# Substitutions at the interface of a minibinder and a cupin protein

The target is a cupin domain-containing protein from Aliamphritea.

Target sequence: MAIFKMAGVQRAVTEALDDWGDTPVPEDGPASKLRGLAQTFDDDRVEVGVWEASPGRWRRQIEQAEMCYFLAGHCSYTDEAGVTTDIRAGDLLYFPANSLGIWEIHQPSRKVFIVHQ

Starting binder sequence: DLEIEVVQSESLADQIFELLLRARPSLGRRRARRALRRVLEFLGRRFPHKGLNAIKKFVKRLRVEGDVIYVYYRFHGEIEVQAIPIN

All structures and binding outcomes are computed predictions, untested by experiment.

## Helix 3 and helix 2

The first variant, p.Asn53Lys in binder helix 3, is a probable improvement in predicted binding and becomes the running best. Both residues form a backbone hydrogen bond with target Trp20, but lysine replaces a hydrogen bond to target Asp19 with packing and a salt bridge. This charge pairing presumably outweighs the lost packing against target Trp20 and Gly21.

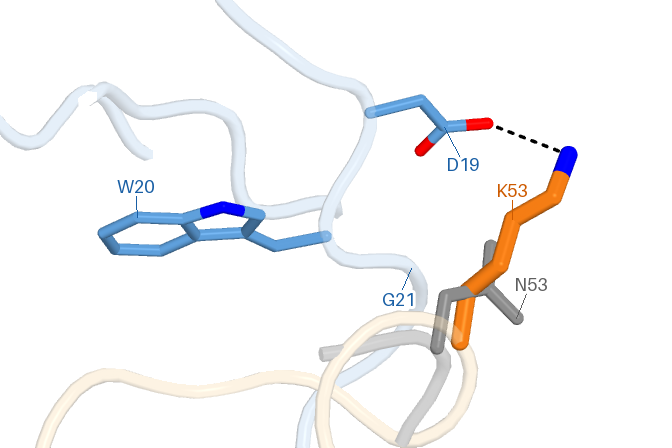
Binder p.Asn53Lys, with the old side chain in gray, the new in orange, and target Asp19, Trp20 and Gly21 in blue. In every panel, a dashed line is a polar contact in that particular model; the text goes by what most predictions agree on, which may be fewer bonds.

Under p.Glu41Leu in helix 2, the interface is expected to become neither stronger nor weaker. Either side chain rests against target Val25, so added hydrophobicity appears to offer little here, and the binder keeps Glu41.

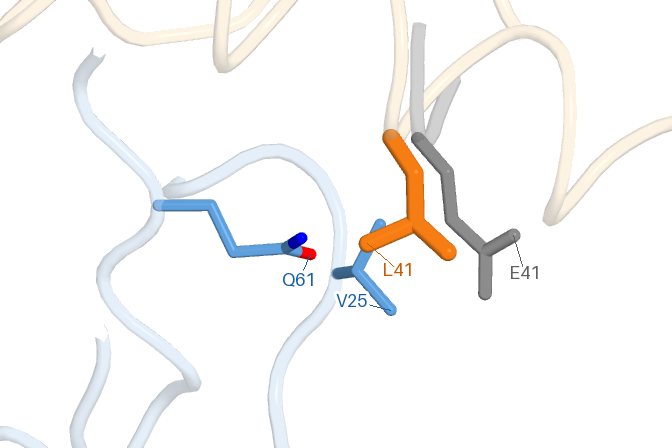
Binder p.Glu41Leu beside target Val25 and Gln61.

## The binder loops

Put simply, p.Lys50Arg is predicted to make the binder stick more tightly, and it is carried forward. Both residues lie against target Trp20 and form a salt bridge with target Glu47. Meanwhile, binder His49 gains contact with target Ile62 and loses a backbone hydrogen bond to target Trp51. Arginine's broad guanidinium group may suit the site better, although the contacts alone do not explain the gain.

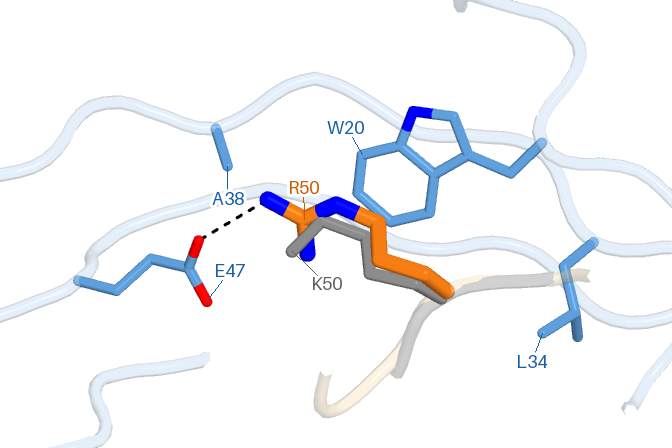
Binder p.Lys50Arg among target Trp20, Leu34, Ala38 and Glu47.

With p.His76Arg, the modelled association seems to hold steady. Arginine still touches target Asp44 and adds a hydrogen bond to target Gln117, while binder His49 loses contact with target Ile62. The exchange brings no evident advantage, and histidine stays.

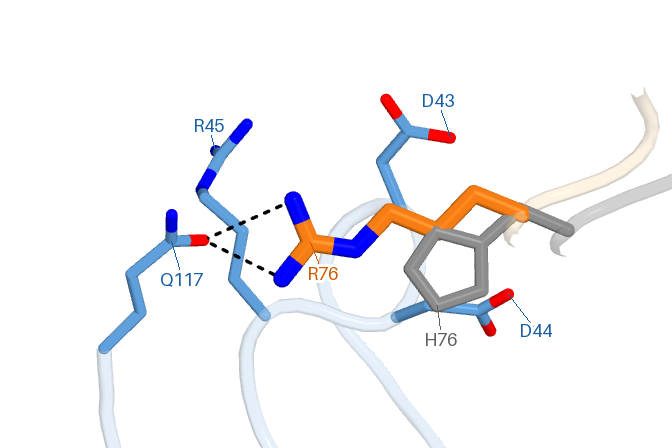
Binder p.His76Arg near target Asp44 and Gln117.

## The target segment from Asp19 to Val25

For p.Leu52Phe, the prediction is a large impairment. Binder Leu52 makes backbone hydrogen bonds with target Trp20 and Asp22, whereas phenylalanine keeps only the latter. It still meets target Pro24, but binder Leu40 no longer does. The rigid ring may disturb the backbone pairing, and leucine is retained.

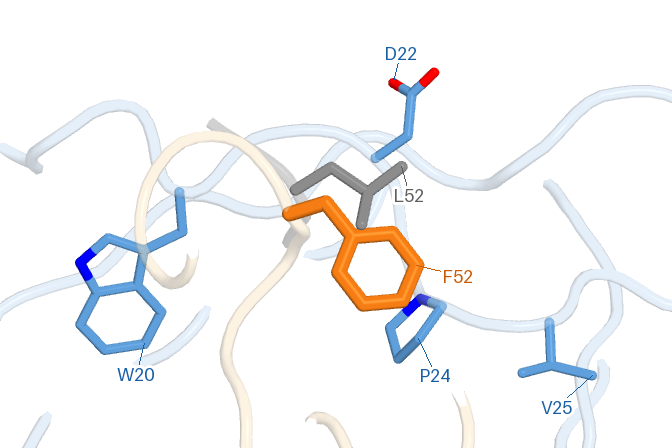
Binder p.Leu52Phe beside target Trp20, Asp22 and Pro24.

Under p.Gly51Ala, the interface is expected to become far weaker. Binder Gly51 bonds to the backbone of target Trp20, and with alanine the binder cannot be placed reliably on the target. A methyl group probably crowds this close approach or disfavors the loop's conformation, so glycine remains.

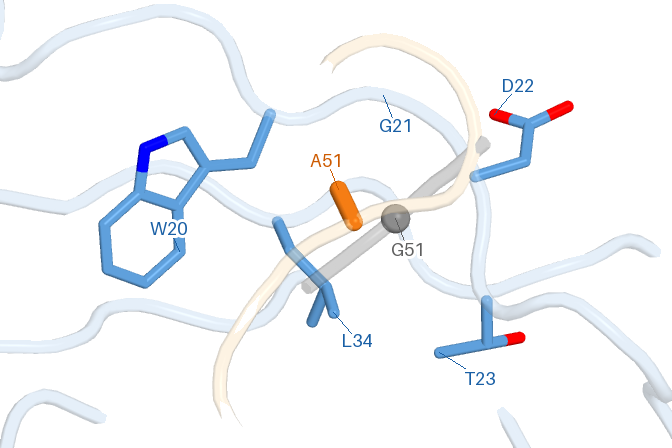
Binder p.Gly51Ala laid onto the earlier pose, near target Trp20, Gly21 and Leu34.

Together, p.Gly44Met and p.Arg45Lys are predicted to leave the binder sticking much as before. Methionine reaches target Pro24 and Val25, where glycine only grazes Pro24, and lysine preserves arginine's contact with target Gln61. Binder His49 regains its bond to target Trp51, but binder Glu41 leaves target Val25. These changes may offset one another, and neither substitution is kept.

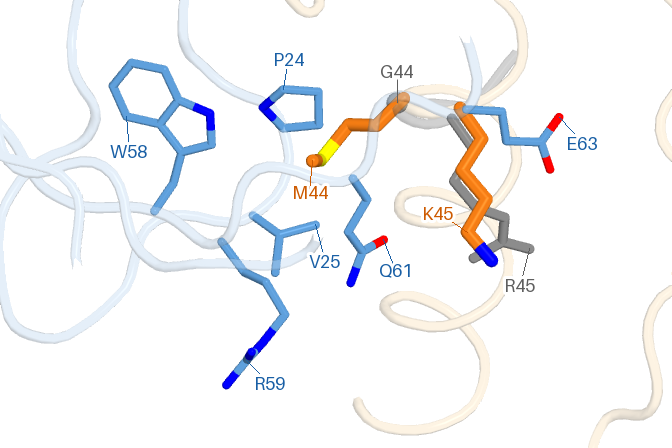
Binder p.Gly44Met and p.Arg45Lys near target Pro24, Val25 and Gln61.

With p.Gly44Ala and p.Leu52Arg, the computed association seems to improve, and both enter the running best. Alanine fits against target Pro24 and Gln61. Arginine keeps leucine's contacts, adding packing against target Asp22 and a hydrogen bond to the backbone of target Pro24. Binder Glu41 and Arg45 also gain interactions with target Gln61, and Arg45 with target Glu63. Either substitution, or both, could account for the benefit.

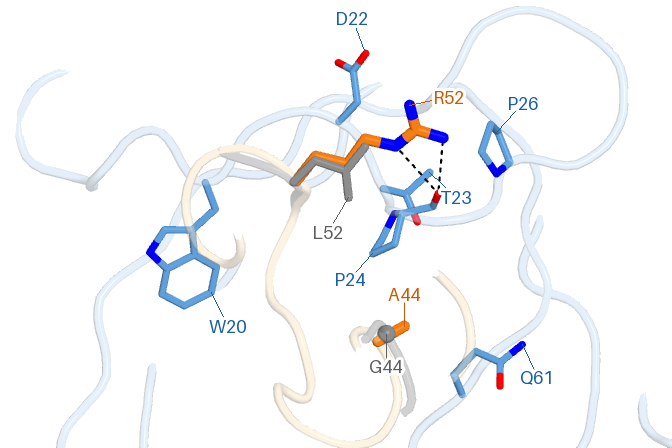
Binder p.Gly44Ala and p.Leu52Arg near target Asp22, Pro24 and Gln61.

The substitution p.Arg52Phe is a probable large impairment in modelled binding and is discarded. The hydrogen bonds to the backbones of target Trp20 and Pro24 disappear, and helix 2 loses some contact with target Gln61. Phenylalanine thus costs the Trp20 bond in both backgrounds, suggesting a poor fit for the ring itself.

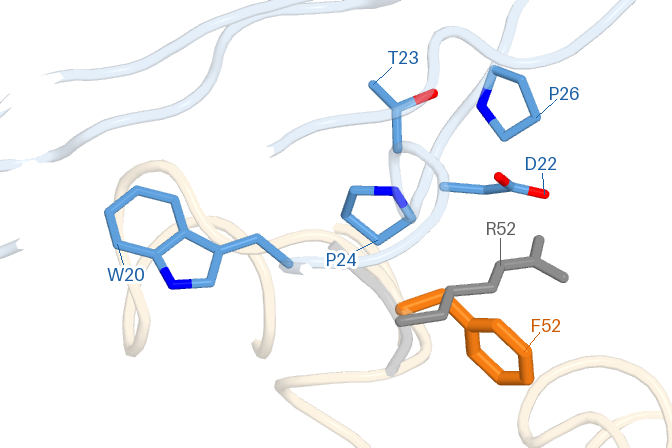
Binder p.Arg52Phe beside target Trp20, Asp22 and Pro24.

## The connecting loop and its flanking helices

Under p.Arg50Lys and p.Lys53Leu, the interface is predicted to become far weaker, and neither is kept. Binder residue 50 leaves target Trp20 and Glu47 to pair with target Asp44. Leucine finds no stable partner, forfeiting the salt bridge to target Asp19 and the backbone bond to target Trp20. Losing both original charge pairs plausibly unseats this region.

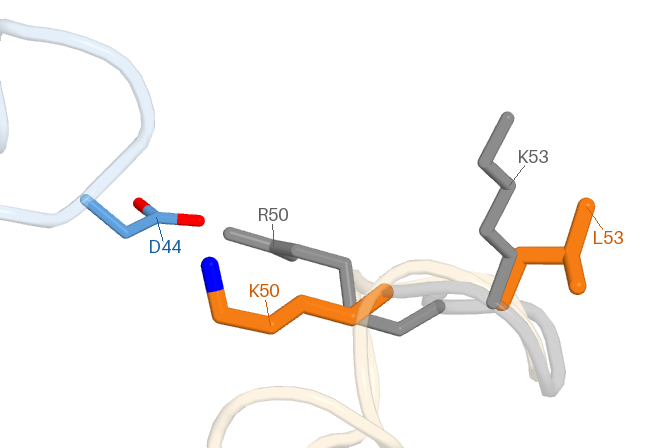
Binder p.Arg50Lys and p.Lys53Leu near target Asp44, with the old binder laid onto the new pose.

Put simply, p.Ala44Gly with p.Lys53Asn is expected to make the binder stick less tightly, so the running best stands. Glycine only brushes target Pro24 and Gln61, and asparagine offers target Asp19 a hydrogen bond in place of a salt bridge. This agrees with the earlier preference for lysine, although alanine's share remains unresolved.

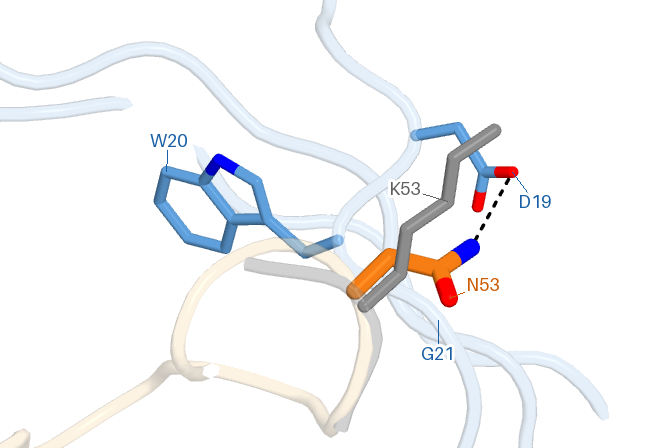
Binder p.Lys53Asn beside target Asp19, Trp20 and Gly21.

With p.Leu40Ile and p.Ala54Ser, the modelled association seems to deteriorate sharply, and both are dropped. The binder shifts, and its Arg37 separates from target Val25 and Glu27. Isoleucine lacks even leucine's faint contacts, while serine gives up alanine's packing and backbone bond with target Trp20 and merely skims target Asp44. Both new residues favor helices less than those they replace, but neither can be singled out as the cause.

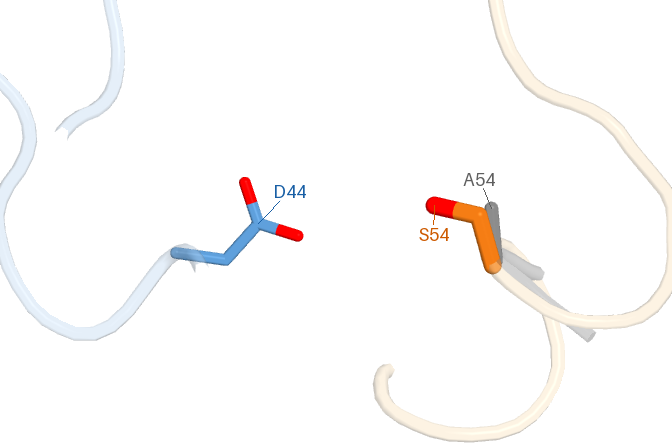
Binder p.Ala54Ser near target Asp44, with the old binder laid onto the new pose.

Alone, p.Arg50Lys is a probable impairment in predicted binding, and arginine stays. Lysine maintains the contacts with target Trp20 and Glu47, but binder Glu41 and Ala44 part from target Gln61. The penalty is smaller than when p.Lys53Leu accompanies it, implying that leucine carries a cost of its own in that pair.

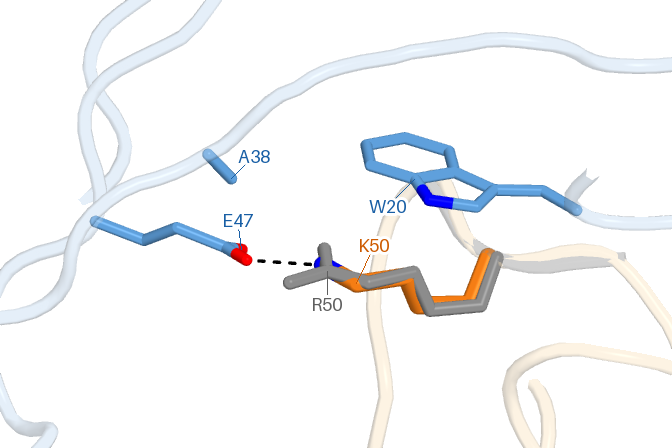
Binder p.Arg50Lys beside target Trp20, Ala38 and Glu47.

Under p.Ala54Tyr, the computed interface becomes neither stronger nor weaker. Tyrosine keeps alanine's backbone bond and packing with target Trp20, although binder His49 loses its bond to target Trp51. There appears to be room for a ring but no reward for it, and alanine is retained.

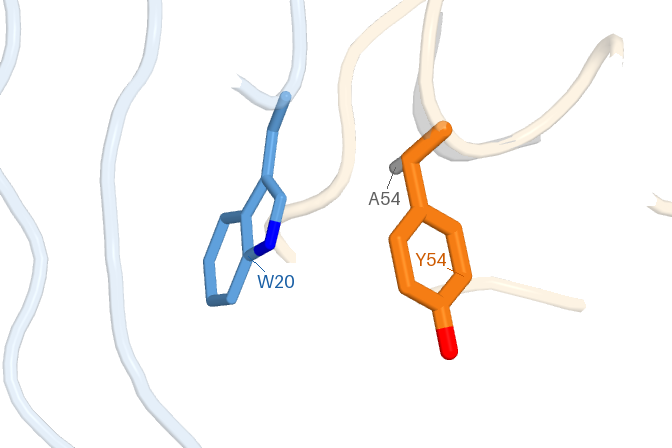
Binder p.Ala54Tyr beside target Trp20.

In short, p.Arg50Glu is predicted to make the binder stick far less tightly and is not adopted. No dependable binding arrangement emerges. Glutamate would bring a negative charge to where arginine pairs with target Glu47, making repulsion a likely explanation.

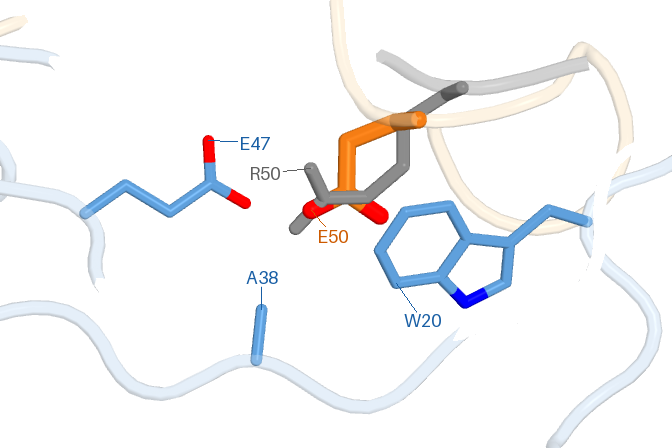
Binder p.Arg50Glu with target Trp20, Ala38 and Glu47.

With p.His49Tyr, the predicted association seems to deteriorate greatly, so histidine remains. Both rings sit among target Trp51, Ile62 and Phe113 and form hydrogen bonds with target Glu66 and Lys111. Tyrosine packs more widely, reaching target Val115, but loses the backbone hydrogen bond to target Trp51, while binder Ala44 leaves target Gln61. The pocket may suit the smaller ring's geometry, which extra contact does not replace.

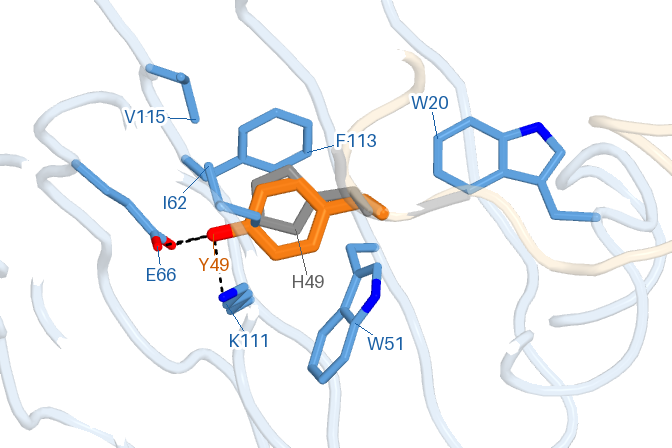
Binder p.His49Tyr among target Trp51, Ile62, Glu66, Lys111, Phe113 and Val115.

For p.Arg50Tyr, the computed outcome is a probable impairment, and the running best is unchanged. Tyrosine still lies against target Trp20 but exchanges the salt bridge with target Glu47 for a hydrogen bond. Binder Glu41 and Ala44 again lose target Gln61. A neutral donor appears to replace arginine only in part.

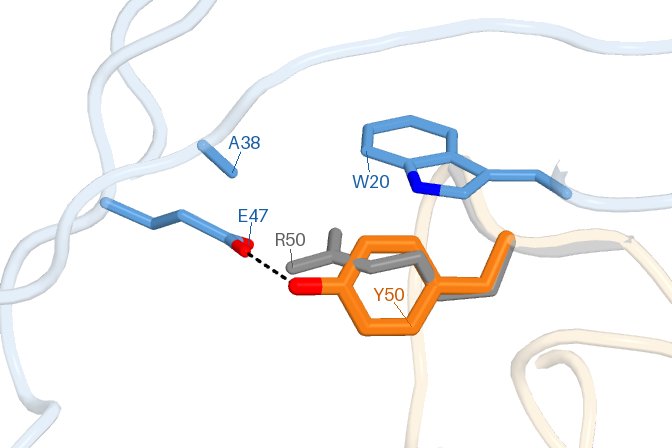
Binder p.Arg50Tyr beside target Trp20, Ala38 and Glu47.

## The interface as a whole

The overall best design carries p.Gly44Ala, p.Lys50Arg, p.Leu52Arg and p.Asn53Lys. Its interface is modelled with confidence, and it is predicted to bind far better than the starting design.

Final binder sequence: DLEIEVVQSESLADQIFELLLRARPSLGRRRARRALRRVLEFLARRFPHRGRKAIKKFVKRLRVEGDVIYVYYRFHGEIEVQAIPIN

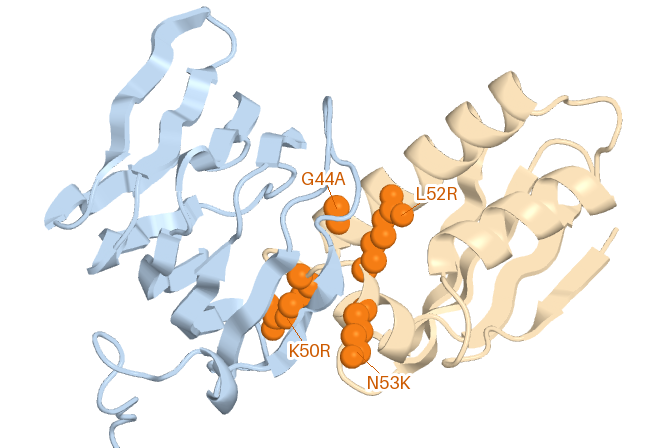
The final complex, with the target in pale blue, the binder in pale orange and side chains that differ from the start as orange spheres.

The predictions favor an interface carried by binder residues 49 to 54, with backbone hydrogen bonds to target Trp20 and Asp22. They favor histidine at 49 for the partly polar pocket, and glycine at 51 where the backbones meet. Positive side chains suit the target's acidic residues: arginine, ahead of lysine or tyrosine, at 50 opposite Glu47, and lysine at 53 opposite Asp19. Around target Pro24 and Gln61, binder Ala44 and Arg52 are supported as a pair. Position 54 accepts alanine or tyrosine, while leucine at 41 and arginine at 76 make little difference.

The predictions argue most strongly against tyrosine at 49, a negative charge at 50, even a methyl side chain at 51, and phenylalanine at 52. They also strongly disfavor pairing binder Lys50 with Leu53, or Ile40 with Ser54. Overall, they reward complementary charge that leaves the backbone pairing intact.